A phenylalanine sits on one strand of the target, a bacterial carboxypeptidase family protein or possibly one domain of it. The starting nanobody meets this ring with both its framework and its CDR3 loop.

Target sequence: MKMKLVDSNSKKPLANTRMQLQIKGKNSGFLTLTTDPKGEFTLDDKYKNQQMTASVNGMQSQWTTISENATIQIASRQSVMEKMK

Starting nanobody: QVQLVESGGGLVQPGGSLRLSCAASGSFSTDYVVGWYRQAPGKQRELVAHISYGGSTDYADSVKGRFTISRDNAKNTVYLQMNSLKPEDTAVYYCNEFPLRRLPYGQIELRPLGSWGQGTQVTVSS

Backbone model:
């Protein structure tokens, strides 16, 4: 299953970004992975329909259903600092 | 699965140091890594560092250069030396054993095999 990581404020893809996923449900656990240059990543089909949350540099996403073309939205530390300006 | 007990937490000022211990009731599995995790209030548990039986280490980007994971197999203990502590390091710290499975696309899967312990509280405040 191919999915995408985007900045929740700018909506831009977060390319080449290392993250941790916490996955709940049948195949629960933690994954460490890095998005590709398009901000995309692939998960094994065994996780289909389970819930995940992503962590990047101390910022955490909402829980997201694992499915084809799902998008994780996360505020980057840089975009949060820009918003506060 | 051995029983794991975390200790060494406390209250410390920013820039301070603490050393956490993860003591096992028996020998660690040679096939598993031992990982340190942390969870701040209202946040998800996150991996901080892990060490293999043979001593290979990995760290979260947020702690690289400040934290050092080590192990003493004779004492069945894994340590986390935390230097240059920051308020964002405030959390309950947990240790656990996990198989480390390398997946396609450079992914690393850490699947917990046992229950989490009580953890040890680290508080960094001025």
């Amino acid at each position: 299953m191919k999915m995408k990581l985007v900045d929740s404020n700018s909506k831009k893809p977060l390319a080449n970004t290392r993250m941790q996923l916490q996955i709940k449900g049948k195949n629960s656990g933690f994954l460490t992975l890095t998005t590709d240059p398009k901000g995309e990543f692939t998960l094994d089909d065994k996780y289909k329909n389970q819930q995940m949350t992503a962590s990047v540099n101390g910022m955490q996403s909402q829980w997201t259903t694992i499915s084809e073309n799902a998008t994780i939205q996360i505020a980057s530390r840089q975009s949060v600092m820009e918003k506060m300006k | 699965q051995v029983q794991l007990v975390e200790s060494g937490g406390g209250l410390v000022q920013p820039g301070g140091s603490l050393r956490l211990s993860c003591a096992a009731s028996g020998s660690f599995s040679t096939d598993y890594v031992v990982g340190w995790y942390r969870q701040a209030p209202g946040k998800q548990r996150e991996l901080v560092a892990h060490i293999s039986y043979g001593g290979s280490t990995d760290y979260a980007d947020s702690v690289k250069g400040r934290f050092t994971i080590s192990r003493d197999n004779a004492k069945n203990t894994v340590y986390l030396q935390m230097n240059s502590l920051k308020p964002e390091d405030t959390a309950v710290y947990y240790c656990n054993e996990f198989p480390l499975r390398r997946l396609p696309y450079g992914q690393i899967e850490l699947r917990p095999l046992g229950s989490w312990g009580q953890g040890t509280q680290v508080t960094v405040s001025s």

Residues are numbered sequentially along each chain, without an antibody numbering scheme. The structures here are predictions, and every binding outcome is computed from them rather than measured.

The ring is the target's Phe30. The binder's CDR3 runs alongside it, making backbone hydrogen bonds to Phe30 and Thr32. Elsewhere, the binder's Asp58 in CDR2 and Asp61 in the framework form salt bridges with the target's Arg18.

## Trial 1: Position 109

Glu109→Thr reduces predicted binding. The binder's glutamate rests on the target's Leu31, pairs with Lys46 and hydrogen-bonds to Tyr47. Threonine may be too short to stand in, though the variant has no reliable pose to inspect.

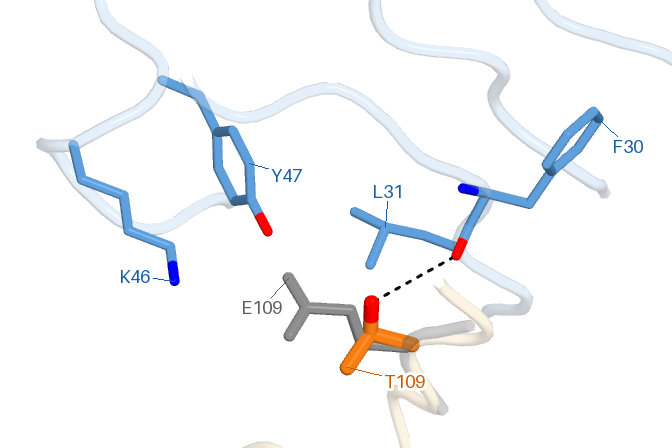
Glu109→Thr near Leu31, Lys46 and Tyr47, with the old side chain gray, the new one orange and target residues blue. In every panel, a dashed line is a polar contact in that particular model; a bond that most other predictions lack is treated as absent in the text.

## Trial 2: Positions 105 and 110

With Tyr105→Arg and Leu110→Phe, predicted affinity rises. The new phenylalanine keeps leucine's backbone bond to the target's Phe30 and adds packing against Phe30 and Thr32. Arg105 gives up tyrosine's contact with the target's Thr42, and the binder's Tyr37 leaves Phe30. Aromatic packing is a plausible cause, but neither change is tested alone. Both carry forward.

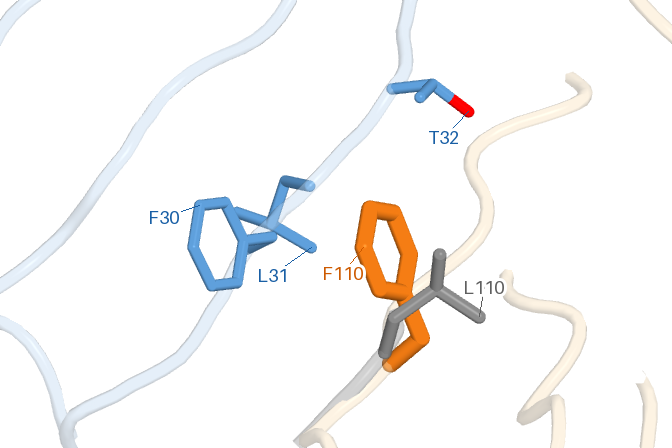
Leu110→Phe beside the target's Phe30, Leu31 and Thr32.

## Trial 3: Positions 58, 59 and 110

Asp58→Glu, Tyr59→Trp and Phe110→Leu together lower predicted affinity sharply. They lengthen the acid paired with the target's Arg18, enlarge its neighbor and remove the ring lying on Phe30. The modelled pose is too uncertain to show which matters most.

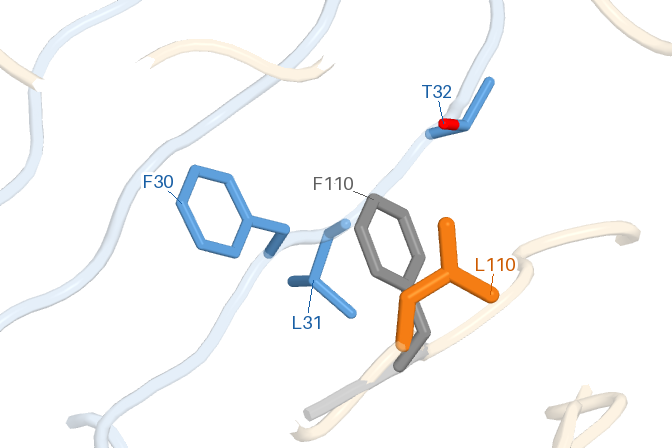
Phe110→Leu with the target's Phe30, Leu31 and Thr32.

## Trial 4: Position 108

Ile108→Val leaves predicted binding essentially unchanged. Either residue bonds to the target's Thr32 through its backbone, so one methyl group probably matters little. Isoleucine stays for now.

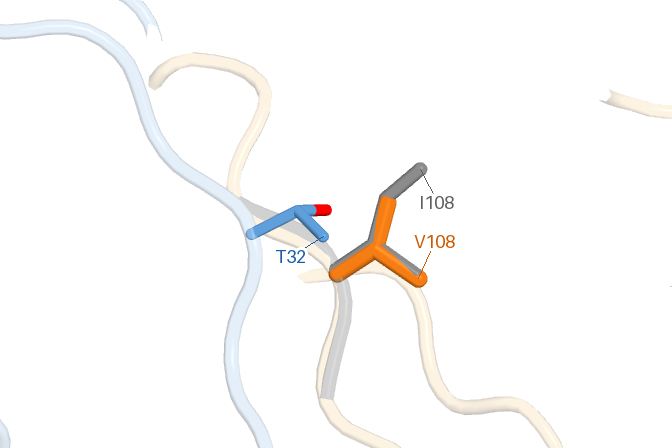
Ile108→Val next to the target's Thr32.

## Trial 5: Positions 58, 103 and 110

Predicted binding is greatly reduced by Asp58→Asn, Leu103→Asp and Phe110→Ile, and no dependable pose emerges. The binder loses a charge facing the target's Arg18, gains one where it grazed the greasy Leu31, and loses its ring against Phe30. Any of these could contribute.

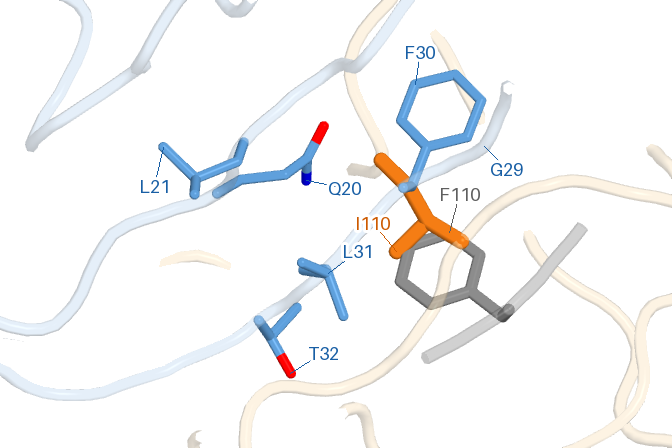
Phe110→Ile laid onto the earlier design's pose, near the target's Gln20, Phe30 and Thr32.

## Trial 6: Positions 58 and 111

Asp58→Trp with Arg111→Trp brings a steep fall in predicted affinity. Arg111 had hydrogen-bonded to the backbone of the target's Ser28, despite lying near the like-charged Lys46, while Asp58 paired with Arg18. Bulky rings may suit these polar spots poorly, but the variant cannot be placed with confidence.

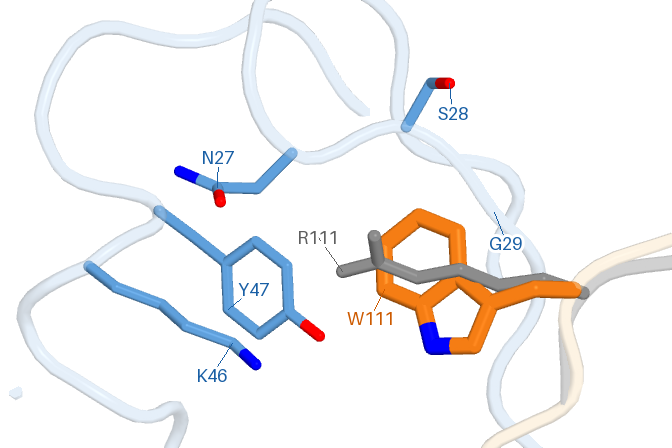
Arg111→Trp near the target's Ser28, Lys46 and Tyr47.

## Trial 7: Position 109

Predicted affinity falls with Glu109→Met. Methionine has similar reach but cannot replace glutamate's salt bridge to the target's Lys46. The pose is uncertain, so it is unclear what it offers in return.

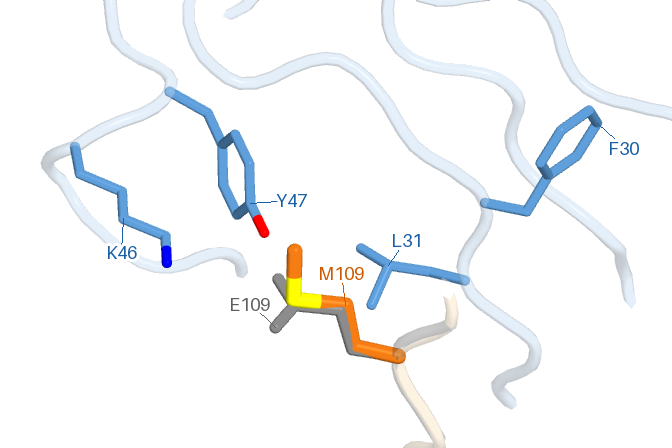
Glu109→Met near the target's Leu31, Lys46 and Tyr47.

## Trial 8: Positions 107, 110 and 111

Combining Gln107→Asn, Phe110→Tyr and Arg111→Thr reduces predicted binding. The binder's Gln107 had lain against the target's Leu33 and bonded to the backbone of Thr42. Shorter side chains might miss Thr42 and Ser28, and tyrosine adds a hydroxyl near Phe30, but there is no trustworthy pose to settle it.

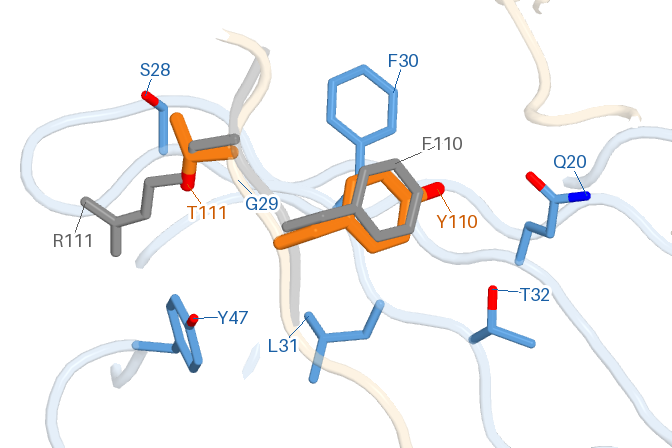
Phe110→Tyr and Arg111→Thr around the target's Ser28, Phe30 and Thr32.

## Trial 9: Positions 99, 108 and 109

Pro99→Ala, Ile108→Val and Glu109→Met improve predicted binding, and all are kept. Met109 trades glutamate's polar bonds for packing across the target's Gly29, Leu31 and Tyr47, while Val108 retains the backbone bond to Thr32. The binder's Phe98 reaches the target's Phe30 and its Glu46 bonds to Ser55, though its Arg111 and Pro112 lose contacts.

Alone, methionine lowered predicted affinity and valine made no real difference. Position 99 has no steady target contact before or after, so perhaps removing the rigid proline lets the loop accommodate methionine.

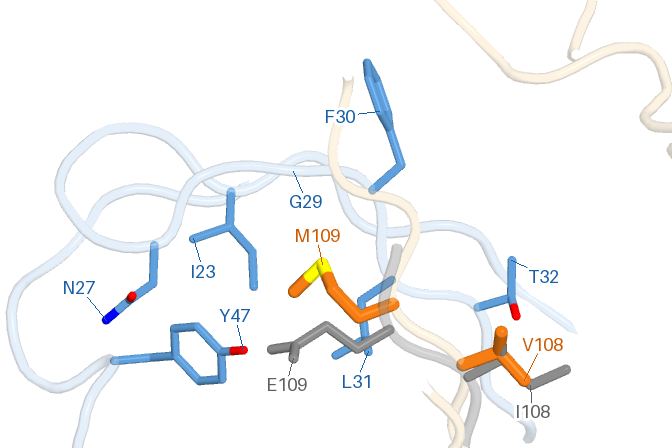
Glu109→Met and Ile108→Val along the target's Gly29, Leu31, Thr32 and Tyr47.

## Trial 10: Position 110

Phe110→Trp causes a large drop in predicted affinity. Tryptophan still bonds to and lies against the target's Phe30, but no longer packs on Thr32. The binder's Gln107 also leaves the target's Leu31, and its Lys43 leaves Gln60. The larger ring seems to fit less well.

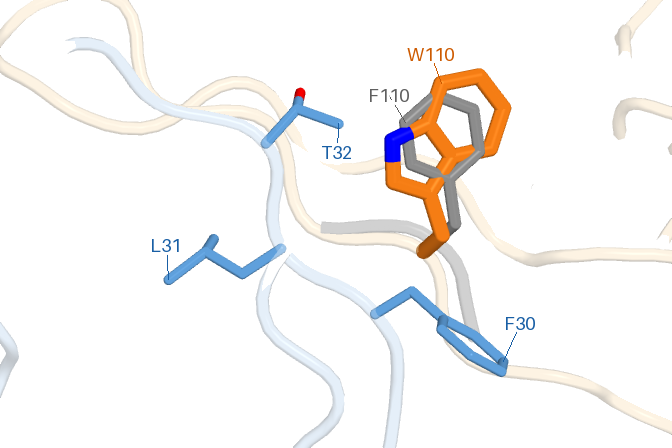
Phe110→Trp beside the target's Phe30, Leu31 and Thr32.

## Trial 11: Position 100

After Leu100→Val, predicted affinity rises substantially, and valine joins the best design so far. Neither side chain touches the target steadily. New contacts appear elsewhere: the binder's Tyr37 hydrogen-bonds to the target's Gln20, its Tyr59 backbone bonds to Arg18, and its Ser62 meets Asn57. The effect is presumably indirect, perhaps through loop shape.

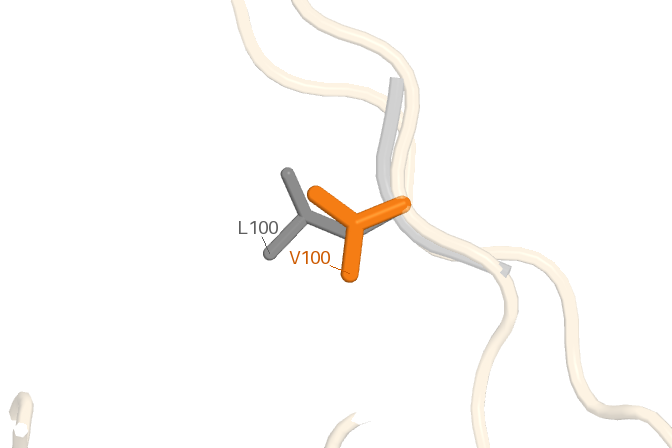
Leu100→Val, with no target residue close enough to draw.

## Trial 12: Positions 58 and 111

Asp58→Trp and Arg111→Ser reduce predicted binding markedly. Serine bonds to the backbone of the target's Ser28, which arginine by now only brushes. Tryptophan, however, merely skims Arg18 where aspartate formed a salt bridge, and the contacts gained in trial 11 vanish. The missing acid is a likely contributor.

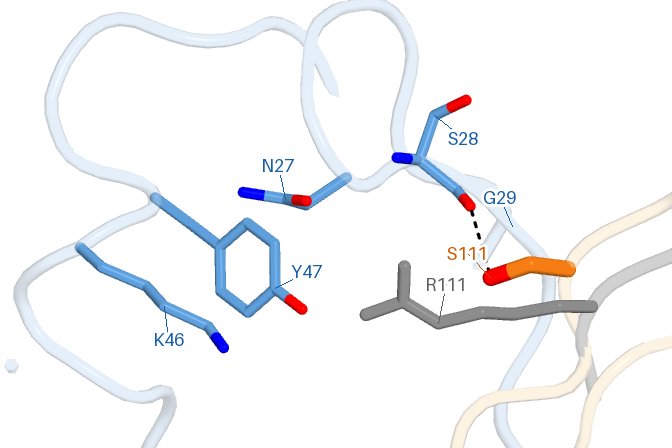
Arg111→Ser near the target's Asn27, Ser28 and Gly29.

## Trial 13: Positions 58 and 105

Predicted affinity falls a long way with Asp58→Lys and Arg105→Tyr. Tyrosine lies against the target's Thr42, as arginine now does too. Lysine puts a positive charge near the target's Arg18 and finds no lasting partner, and the contacts from trial 11 again disappear. Charge reversal is the likelier cause, though it is not isolated.

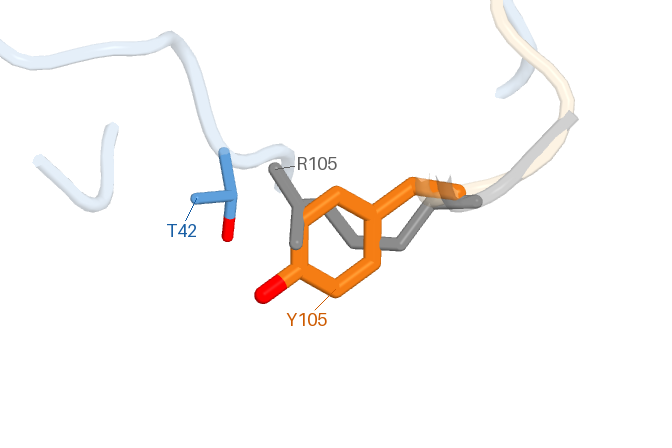
Arg105→Tyr against the target's Thr42.

## Trial 14: Positions 102, 108 and 109

With Arg102→Gly, Val108→Ile and Met109→Glu, predicted binding is reduced. Glutamate recovers its bonds to the target's Lys46 and Tyr47, but of methionine's packing on Gly29, Phe30, Leu31 and Tyr47, only Leu31 remains. Position 108 keeps its backbone bond. Broad packing may suit this loop better, although glycine, which makes no steady contact, could also loosen it.

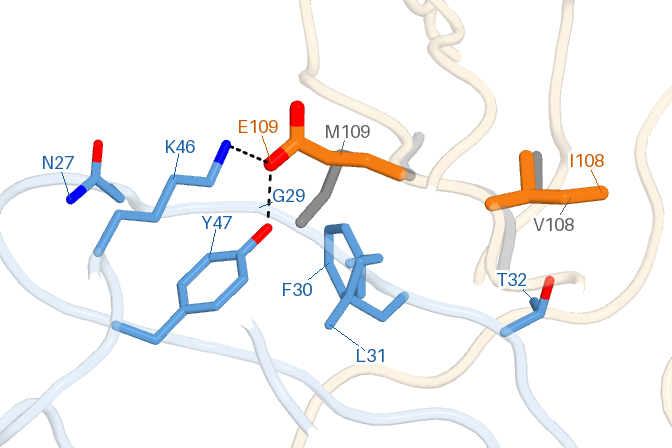
Met109→Glu and Val108→Ile near the target's Leu31, Thr32, Lys46 and Tyr47.

## Trial 15: Positions 59, 108 and 109

Tyr59→Gln, Val108→Tyr and Met109→Asn produce a large fall in predicted affinity. Gln59 loses the backbone bond to the target's Arg18, while Tyr108 keeps the one to Thr32. Asn109 touches Leu31 and bonds to Tyr47 but covers less of the target than methionine. Losses in both regions may add up.

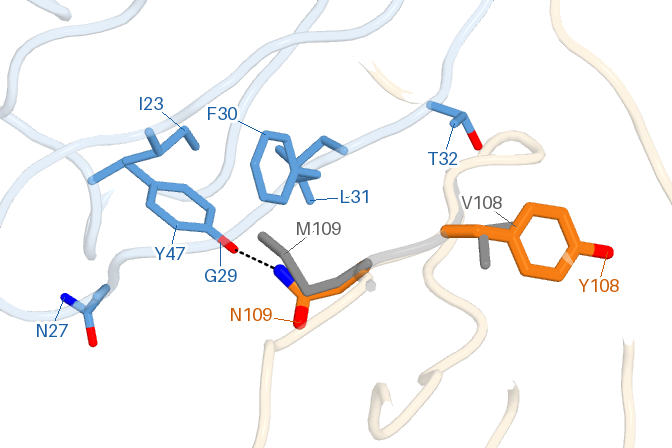
Met109→Asn and Val108→Tyr near the target's Phe30, Leu31, Thr32 and Tyr47.

## Trial 16: Position 58

Asp58→Gly reduces predicted binding. The salt bridge to the target's Arg18 goes, along with hydrogen bonds from the binder's Tyr37, Lys43 and Tyr59. Its Arg45 and Leu47 settle against the target's Phe30, apparently without making up the loss. This single change is the clearest evidence for keeping aspartate.

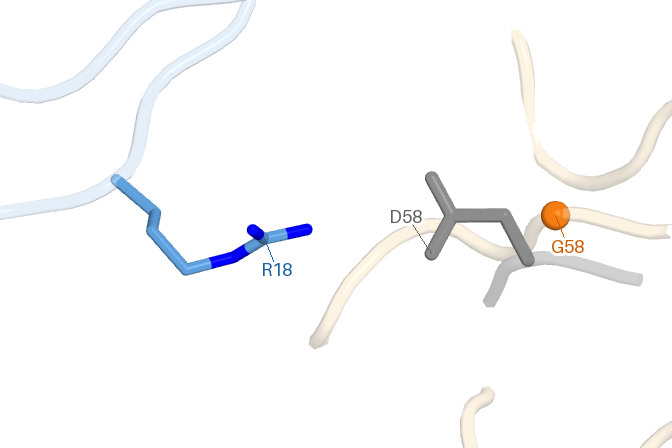
Asp58→Gly opposite the target's Arg18.

## Trial 17: Position 98

Phe98→Thr improves predicted binding and is kept. Threonine gives up the contact with the target's Phe30, and the binder's Pro112 returns to that ring as its Trp116 leaves. Hydrogen bonds from the binder's Tyr37 and Tyr59 are also lost. Relief of crowding is possible, but the contacts do not explain the gain.

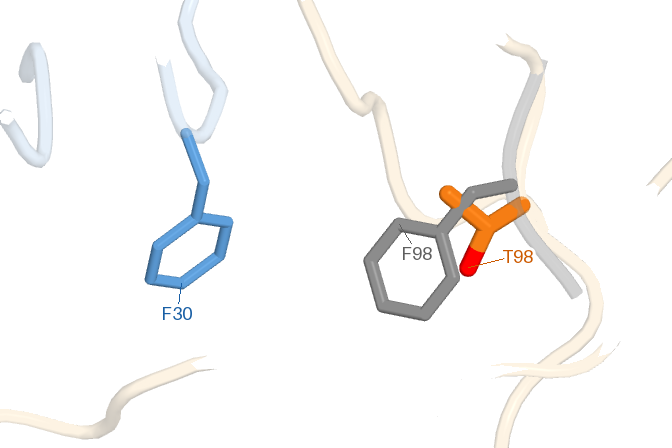
Phe98→Thr near the target's Phe30.

## What the target wants

The overall best design comes from trial 17, with a confidently modelled interface and predicted binding far better than at the start. It carries Phe98→Thr, Pro99→Ala, Leu100→Val, Tyr105→Arg, Ile108→Val, Glu109→Met and Leu110→Phe.

Final nanobody: QVQLVESGGGLVQPGGSLRLSCAASGSFSTDYVVGWYRQAPGKQRELVAHISYGGSTDYADSVKGRFTISRDNAKNTVYLQMNSLKPEDTAVYYCNETAVRRLPRGQVMFRPLGSWGQGTQVTVSS

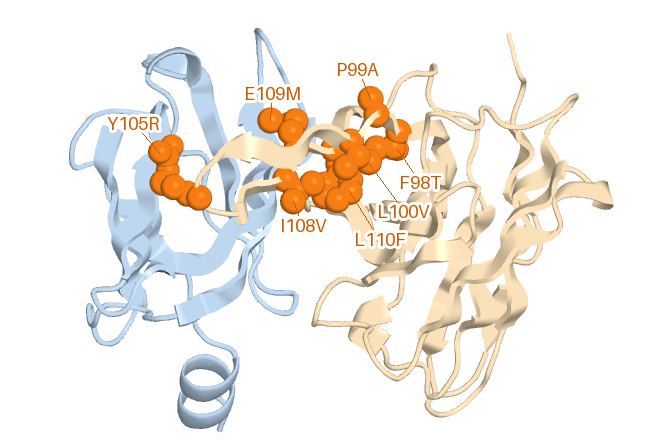
The final complex, with the target pale blue, the binder pale orange and side chains that differ from the start as orange spheres.

The predictions favor a CDR3 that pairs its backbone with the target's Phe30 and Thr32 through binder positions 110 and 108. Phenylalanine suits 110, and either valine or isoleucine serves at 108. Methionine at 109 covers the target's Gly29, Phe30, Leu31 and Tyr47, but is favored only in the loop carrying Ala99 and Val108. The smaller Thr98 and Val100 help without steady contacts of their own.

The models also favor Asp58, which joins the binder's Asp61 in pairing with the target's Arg18. Framework residues Tyr37, Lys43, Gln44 and Leu47 contribute contacts too, though they were never varied.

The predictions argue against tryptophan at 110, short polar side chains at 109, and replacing Asp58: every variant without that aspartate has lower predicted affinity, although only glycine was tried alone.